Researcher: The target is a PsbP C-terminal domain-containing protein from Hymenobacter, possibly just one domain of it: MRYLLRFLILLFLTLPAAAQKYNTALGTAPAGFRWQALPDIKAAMPLPEGWYYKADGQKGATTYFLTRDEIGESGEFQTGASLNVVRKVKAKTGRQAADYAELLMLRTGFGPGQQQLDKTSSVDGPFYKRAVRYREAPSEAEPRVVYQMALANAKTDTLYLLTFESPEKDWAEAWKLGEVMLRELVLDARL

The starting binder is a nanobody: EVQLVESGGGVVQPGGSLRLSCAASGFTVSLYEMAWYRQAAGIERELIASIIGGESKDYVDSVKGRFTISRDNSENTMYLQMNSLRAEDTGLYYCARFDLFRSGKKYWGQGTLVTVSS

Predicted structure:
Amino acid sequence: MRYLLRFLILLFLTLPAAAQKYNTALGTAPAGFRWQALPDIKAAMPLPEGWYYKADGQKGATTYFLTRDEIGESGEFQTGASLNVVRKVKAKTGRQAADYAELLMLRTGFGPGQQQLDKTSSVDGPFYKRAVRYREAPSEAEPRVVYQMALANAKTDTLYLLTFESPEKDWAEAWKLGEVMLRELVLDARL
Amino acid sequence: EVQLVESGGGVVQPGGSLRLSCAASGFTVSLYEMAWYRQAAGIERELIASIIGGESKDYVDSVKGRFTISRDNSENTMYLQMNSLRAEDTGLYYCARFDLFRSGKKYWGQGTLVTVSS
């Protein structure tokens, strides 16, 4: 019985991503987090206590950073999430949001020094969702783990591009927080 | 593999013109935001022009009206037409492609040198 409980705890860490939350009232933030509003997209994501937040809404895309380390002038960070939101995807790229997301995700995790660890795809309410986790180990740099998720709303032609990343040595602890952040993200599906 | 190769730099007199090219491989230029940066000696790289989608272009004030960013999707190449060049335009010119997921990451070319002097 003790080994089955430990095994179930490990299986919980590998369960498929939860359904995408949208257009719902915020409850109490998860313990150890506070709600961070993402006002230009009418969204909210849990921010761990002591983490940093920065928004950059220029050039028709909206970018948000929610990171453990302070964000550099060029958006550099070691551990945390970034969210880039692209509206009017067809006008900008010539492809609807879901098709564009598929093109972006097609080669994710297969670059030099990269190894894809897992991937998922689903339809989740109004969202077409694809996610890939990969390891990045260039020969001269510390290995990192990167989780990338594309959420495409075909009705509004809006694409949400999410990344959570950390040094590999930190991933097990960082992902405990990152998984909550991404799972508890609340979007506005009318956007 | 993403690769960006700049060309077209050289020595030109003030008031002259140059056209820079950025040949891209490993991705389709029309699908990404791309930009030109300039680096003068002892200064950080400066964004000077960017392009996304079909016709969405931006410029910094110091080059507006003199520089034109463009692309040719059939050649998978981005261009920078530089007119009315000034001594202050001297520097290394880099093309860049932005990463849409990892917003702090860019892919860079090796740069092409532009020297404006008499």

Both are numbered sequentially, with no antibody numbering scheme. How does the nanobody sit?

Modeller: Every structure and binding change here is computed by a model rather than measured. CDR3 lies across the target's strands, beside a helix. Binder L100 and F101 meet a largely hydrophobic patch that includes target Y100, L104, M105 and L161, while their backbones hydrogen-bond to target S82, N84 and T163. Binder R102 reaches target E136 and E165, and binder S103 rests on target F65. From CDR1, L31 contacts target Y100, and from CDR2, G53 shares a backbone hydrogen bond with target K92.

Researcher: What happens with L31A and F101I together?

Modeller: Binder L31 leans on target Y100, and F101 sits among target L104, M105, Q148, A150 and L161. The mutant ranks about level, so the start remains the working design. The pose shifts, with the A31 backbone bonding to target R107 and binder E33 to target Y100. I101 retains target M105, Q148 and L161, suggesting that another hydrophobic residue can serve, though the edits could offset each other.

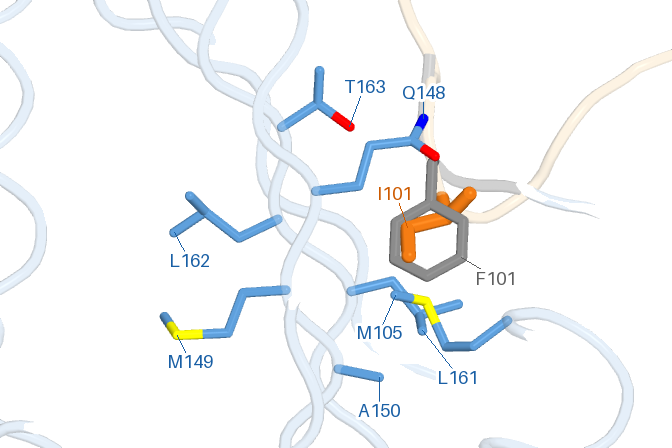
F101I beside target M105, Q148 and L161, with the old side chain gray, the new one orange and target residues blue. Throughout, dashed lines are the polar contacts of just the one model drawn; the discussion ignores those that don't recur across predictions.

Researcher: Binder R102 forms salt bridges with target E136 and E165 and a hydrogen bond with target Y134. What does R102A do?

Modeller: It is predicted to impair binding. The mutant cannot be placed reliably, but alanine has neither arginine's charge nor its reach, so those interactions are presumably lost.

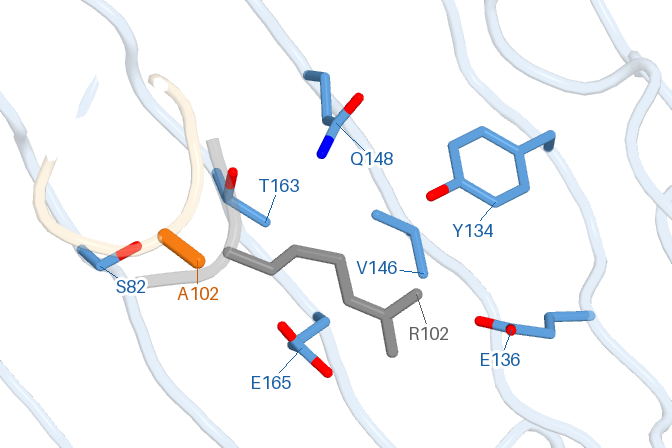
R102A with target Y134, E136 and E165.

Researcher: And F101S, at the ring that lies against target M105 and L161?

Modeller: Predicted affinity decreases, again without a trustworthy pose. A small polar serine is probably a poor cover for that hydrophobic surface.

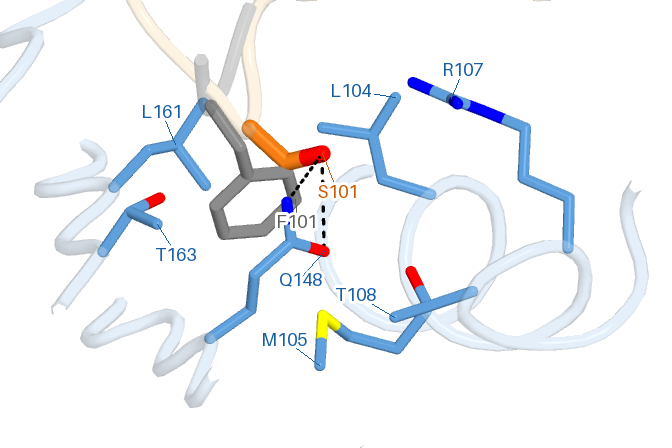
F101S near target L104, M105, Q148 and L161.

Researcher: Binder S103 touches target F65. How does S103P fare?

Modeller: It is predicted to stabilize the complex and becomes the working design. Proline keeps target F65 and adds T63 and S82, although binder F101 loses target L104. The compact ring seems to fit the strand surface, and it may also restrain the loop in a useful shape.

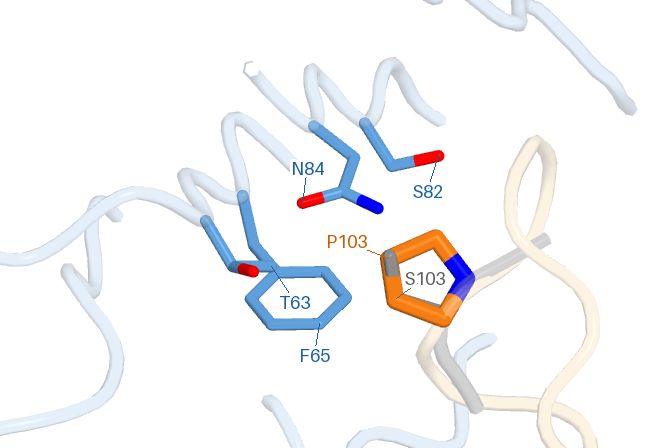
S103P against target T63, F65 and S82.

Researcher: What about K105R, where the binder's lysine only grazes target E136?

Modeller: Predicted affinity is essentially unchanged, so lysine stays. Arginine forms a salt bridge with target E165 but also approaches the positive target R144. Attraction and repulsion may roughly cancel.

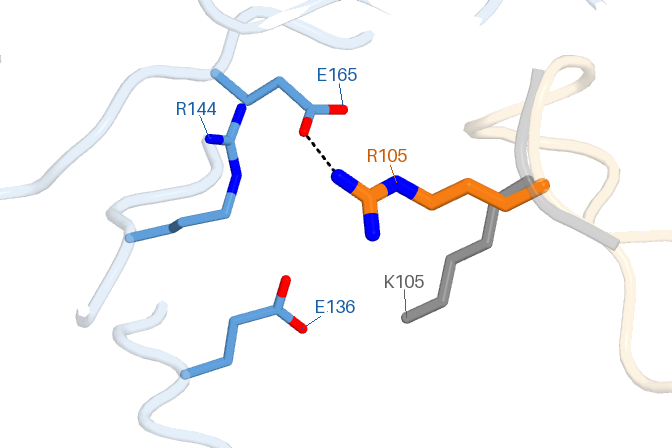
K105R with target E136, R144 and E165.

Researcher: R102D reverses the binder's charge next to target E136, E165 and R144. What is the result?

Modeller: It is predicted to destabilize the complex severely. No dependable pose emerges, but aspartate would plausibly be repelled by the glutamates. That would explain a larger penalty than alanine's, and it suggests that the acids matter more here than target R144.

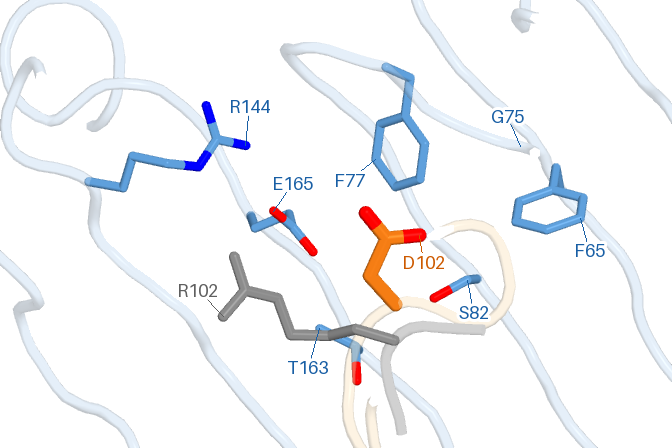
R102D laid onto the earlier design's pose, near target R144, T163 and E165.

Researcher: Binder G104 only brushes target F65, S74, G75 and E76. What does G104L give?

Modeller: The mutant ranks higher, and the edit joins S103P in the working design. Leucine settles against target F65, I71 and F77, a hydrophobic cluster that glycine has no side chain to cover. Burying it apparently outweighs the contacts that binder F101 and P103 lose with target S82.

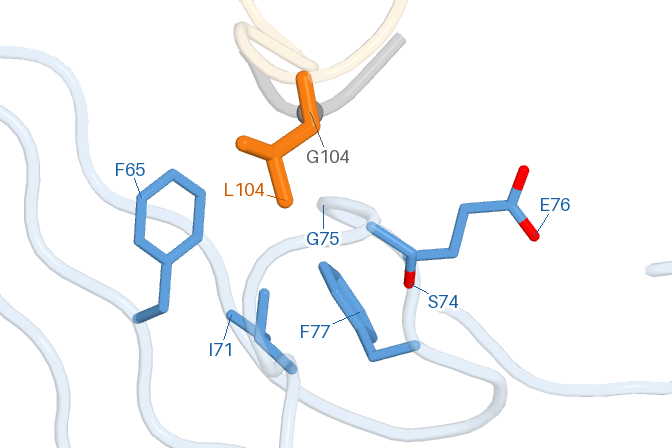
G104L among target F65, I71 and F77.

Researcher: And L100M? That binder leucine lies against target Y100 and L104, with its backbone bonded to target N84.

Modeller: The ranking hardly moves, and leucine is retained. Methionine preserves the backbone bond and the contact with target L104 but gives up target Y100. A hydrophobic chain of similar size appears adequate.

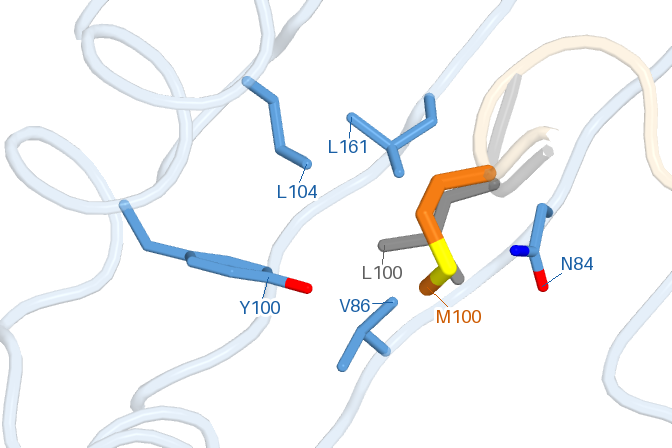
L100M beside target N84, Y100 and L104.

Researcher: Binder F101 now contacts target M105, Q148, M149, A150 and L161. What happens with F101H?

Modeller: The edit is predicted to impair binding. Histidine keeps target Q148 and L161 and the backbone bond to T163, but loses the others. Taken with serine and isoleucine, this suggests that hydrophobic character matters more here than having a ring.

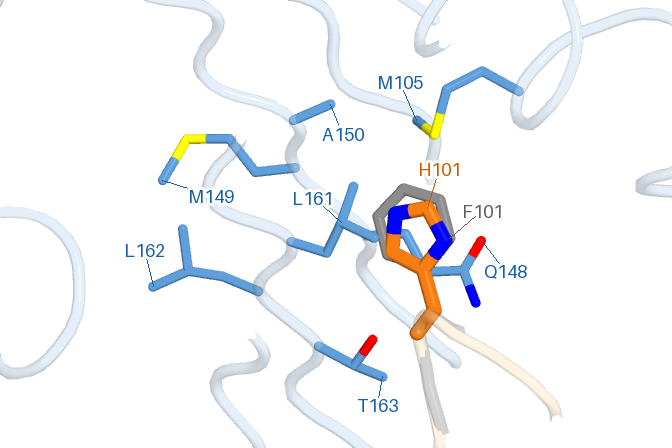
F101H with target M105, Q148, A150 and L161.

Researcher: How about D58N with P103A? Binder D58 has a salt bridge to target K59, and P103 rests on target T63 and F65.

Modeller: This mutant ranks lower. N58 has no lasting contact and A103 only skims proline's partners, although binder F101 regains its backbone bond to target S82. Either the missing salt bridge or the looser fit could be responsible, or both.

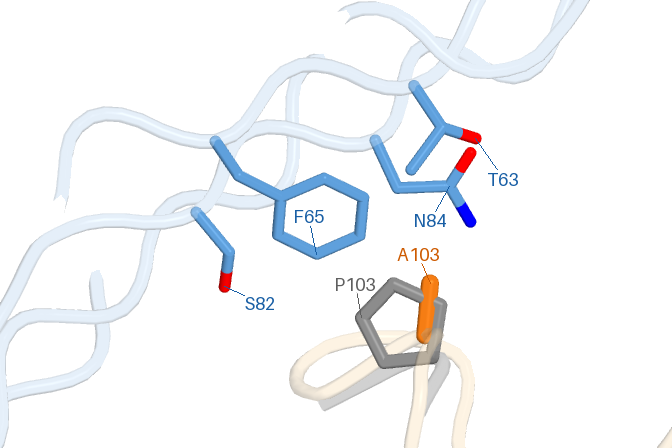
P103A beside target T63 and F65.

Researcher: What if P103H alone replaces that proline on target T63 and F65?

Modeller: Predicted affinity decreases sharply. Histidine holds target T63 but loses F65, and added backbone bonds from binder G54 to target K92 and binder F101 to target S82 do not compensate. The position likely favors proline's compactness and rigidity, and histidine offers neither.

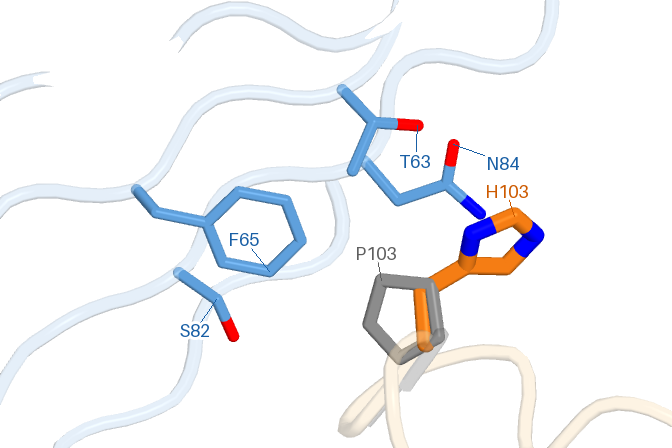
P103H with target T63, F65 and S82.

Researcher: In CDR2, S56 touches target K92. What does S56D do?

Modeller: It is predicted to destabilize the complex. Aspartate keeps the contact and adds a salt bridge to that lysine. Elsewhere, binder L100 gains target L161 and binder L31 loses target L103. These contacts do not clearly explain the drop, though stripping water from a charge can cost more than a salt bridge returns.

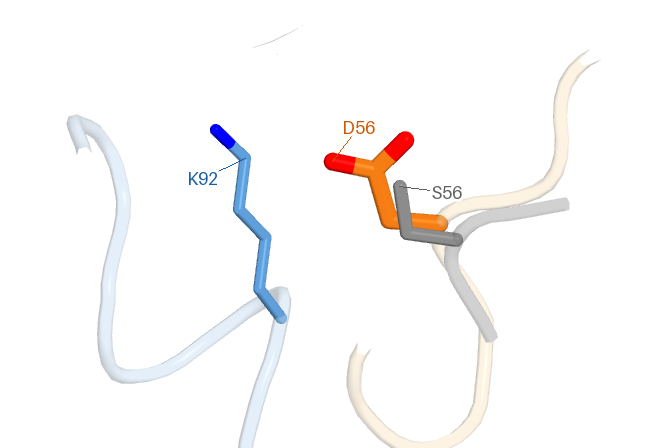
S56D next to target K92.

Researcher: And S56W, at the same serine beside target K92?

Modeller: It ranks alongside the working design, which keeps serine. Tryptophan also lies against target K92, while binder G53 loses its backbone bond there. There seems to be room for bulk, but no net reward.

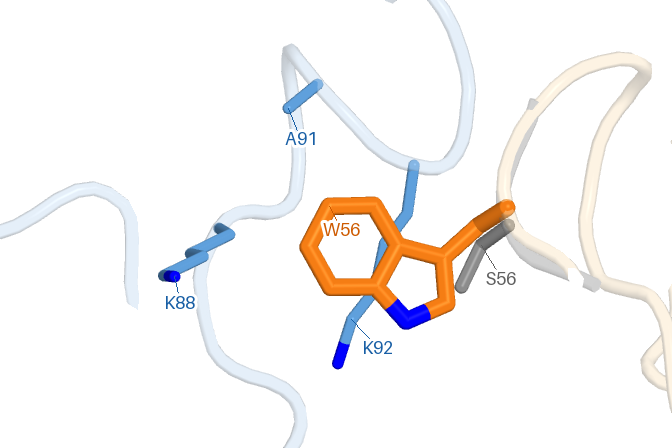
S56W near target K88, A91 and K92.

Researcher: Binder E33, in CDR1, makes only glancing contact with target Q58. How does E33I rank?

Modeller: Far lower. Isoleucine finds no consistent partner, and the bond between binder G53 and target K92 disappears. S56W loses that bond without penalty, so the contacts leave this result unexplained. The glutamate might support the loops' shape or the charge balance.

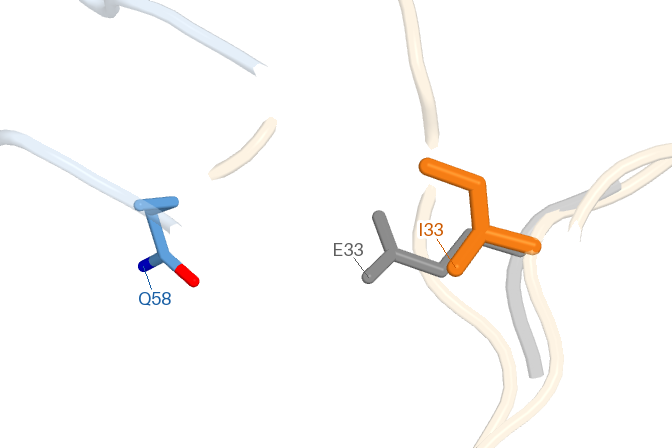
E33I with target Q58.

Researcher: Binder L104 covers target F65, I71 and F77. What about L104W?

Modeller: Predicted affinity decreases. Tryptophan keeps target F65 and F77 and reaches G75 and S82, but leaves I71. Binder P103 also loses target F65. Despite new contacts elsewhere, including a hydrogen bond from binder S50 to target K59, the large ring probably disturbs the joint fit of positions 103 and 104 in the binder.

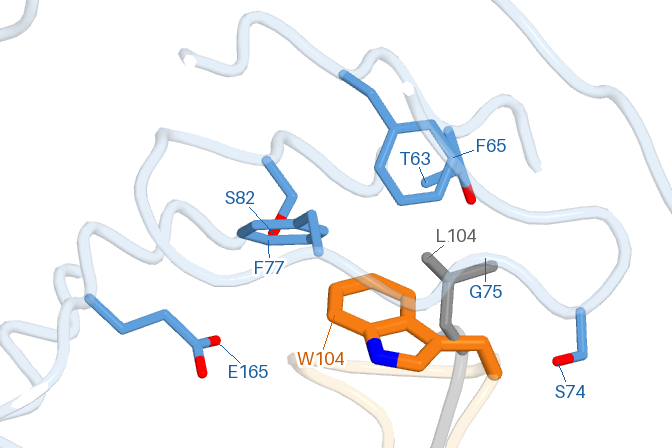
L104W among target F65, G75, F77 and S82.

Researcher: What does L31I do? The binder's leucine currently touches target Y100 and L103.

Modeller: It is predicted to leave binding much the same, and leucine stays. The backbone bond to target Y100 survives, but the side-chain contacts go, as does binder Y32's contact with target L104. That packing appears to contribute little.

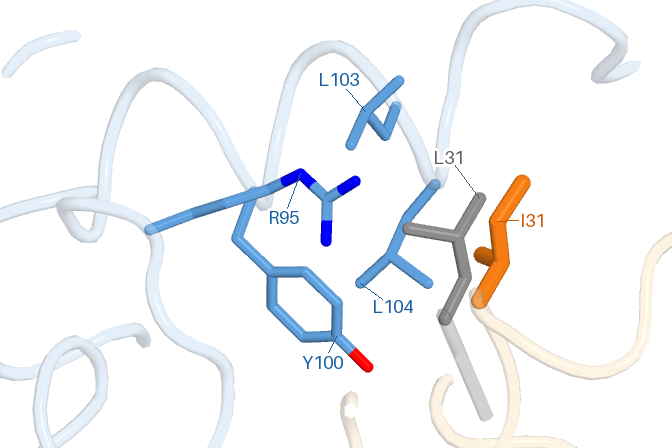
L31I near target Y100, L103 and L104.

Researcher: And I52F with G54A? Binder I52 leans on target K92, which G54 scarcely reaches.

Modeller: The pair is predicted to improve binding, and both edits enter the working design. F52 spreads across target V86, K92 and T93, while A54 makes no persistent contact and binder G53 loses its backbone bond. The ring's broader coverage is a plausible cause, but alanine could influence the loop's shape, so neither edit can take the credit alone.

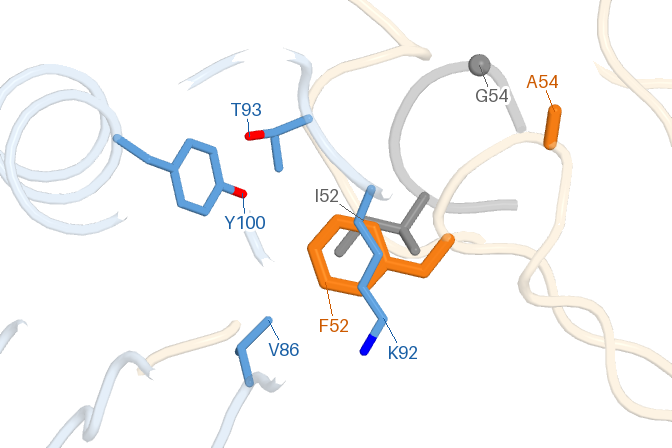
I52F and G54A with target V86, K92 and T93.

Researcher: What about L31M with F52V? Binder L31 touches target L103 and bonds to Y100, and F52 covers target V86, K92 and T93.

Modeller: Together they are predicted to destabilize the complex greatly. M31 loses the backbone bond and moves onto target V86, K92, T93 and Y100, while V52 merely grazes target K59. Binder Y32 and S56 lose contacts too. Methionine may be a poor substitute for the ring on that patch, though the edits' effects cannot be separated.

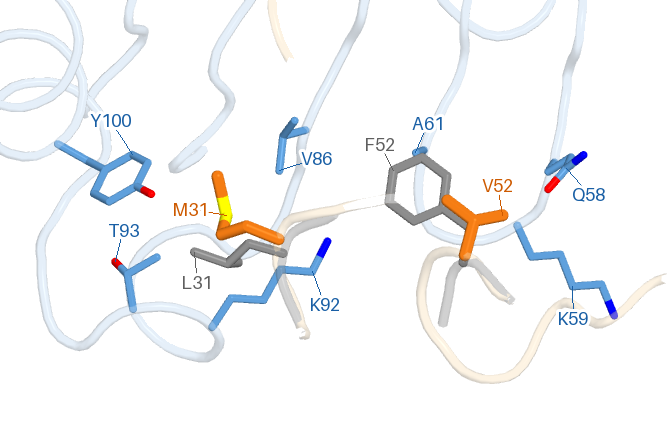
L31M and F52V, with the old binder laid onto the new pose, near target K59, V86, K92, T93 and Y100.

Researcher: Which design ranks highest overall?

Modeller: The one carrying I52F, G54A, S103P and G104L, which ranks far above the start and has a confidently predicted interface: EVQLVESGGGVVQPGGSLRLSCAASGFTVSLYEMAWYRQAAGIERELIASIFGAESKDYVDSVKGRFTISRDNSENTMYLQMNSLRAEDTGLYYCARFDLFRPLKKYWGQGTLVTVSS

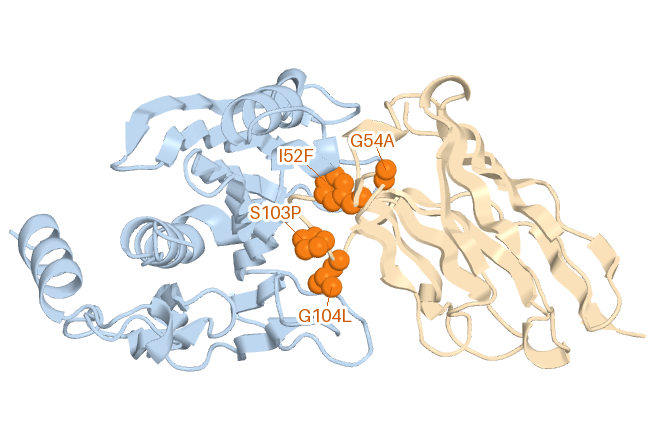
The whole final complex, with the target pale blue, the binder pale orange and side chains that differ from the start as orange spheres.

Researcher: So what does this target want from a binder?

Modeller: The predictions favor an interface carried by binder positions 100 to 104. Leucine or methionine suits 100, and a substantial hydrophobic residue such as phenylalanine suits 101, with their backbones bonded to target N84 and T163. They favor arginine at 102 for target E136 and E165, proline at 103 against target T63 and F65, and leucine at 104 for target F65, I71 and F77. In CDR2, they favor F52 over target V86, K92 and T93, in combination with binder A54.

They disfavor polar residues at binder position 101, removing or reversing the charge at 102, histidine at 103, tryptophan at 104 and aspartate at 56. They also favor keeping binder E33 over isoleucine, despite its sparse contacts. Extra salt bridges at the edge bring no predicted gain, whereas every mutant that ranks higher fits a nonpolar side chain more fully against the target.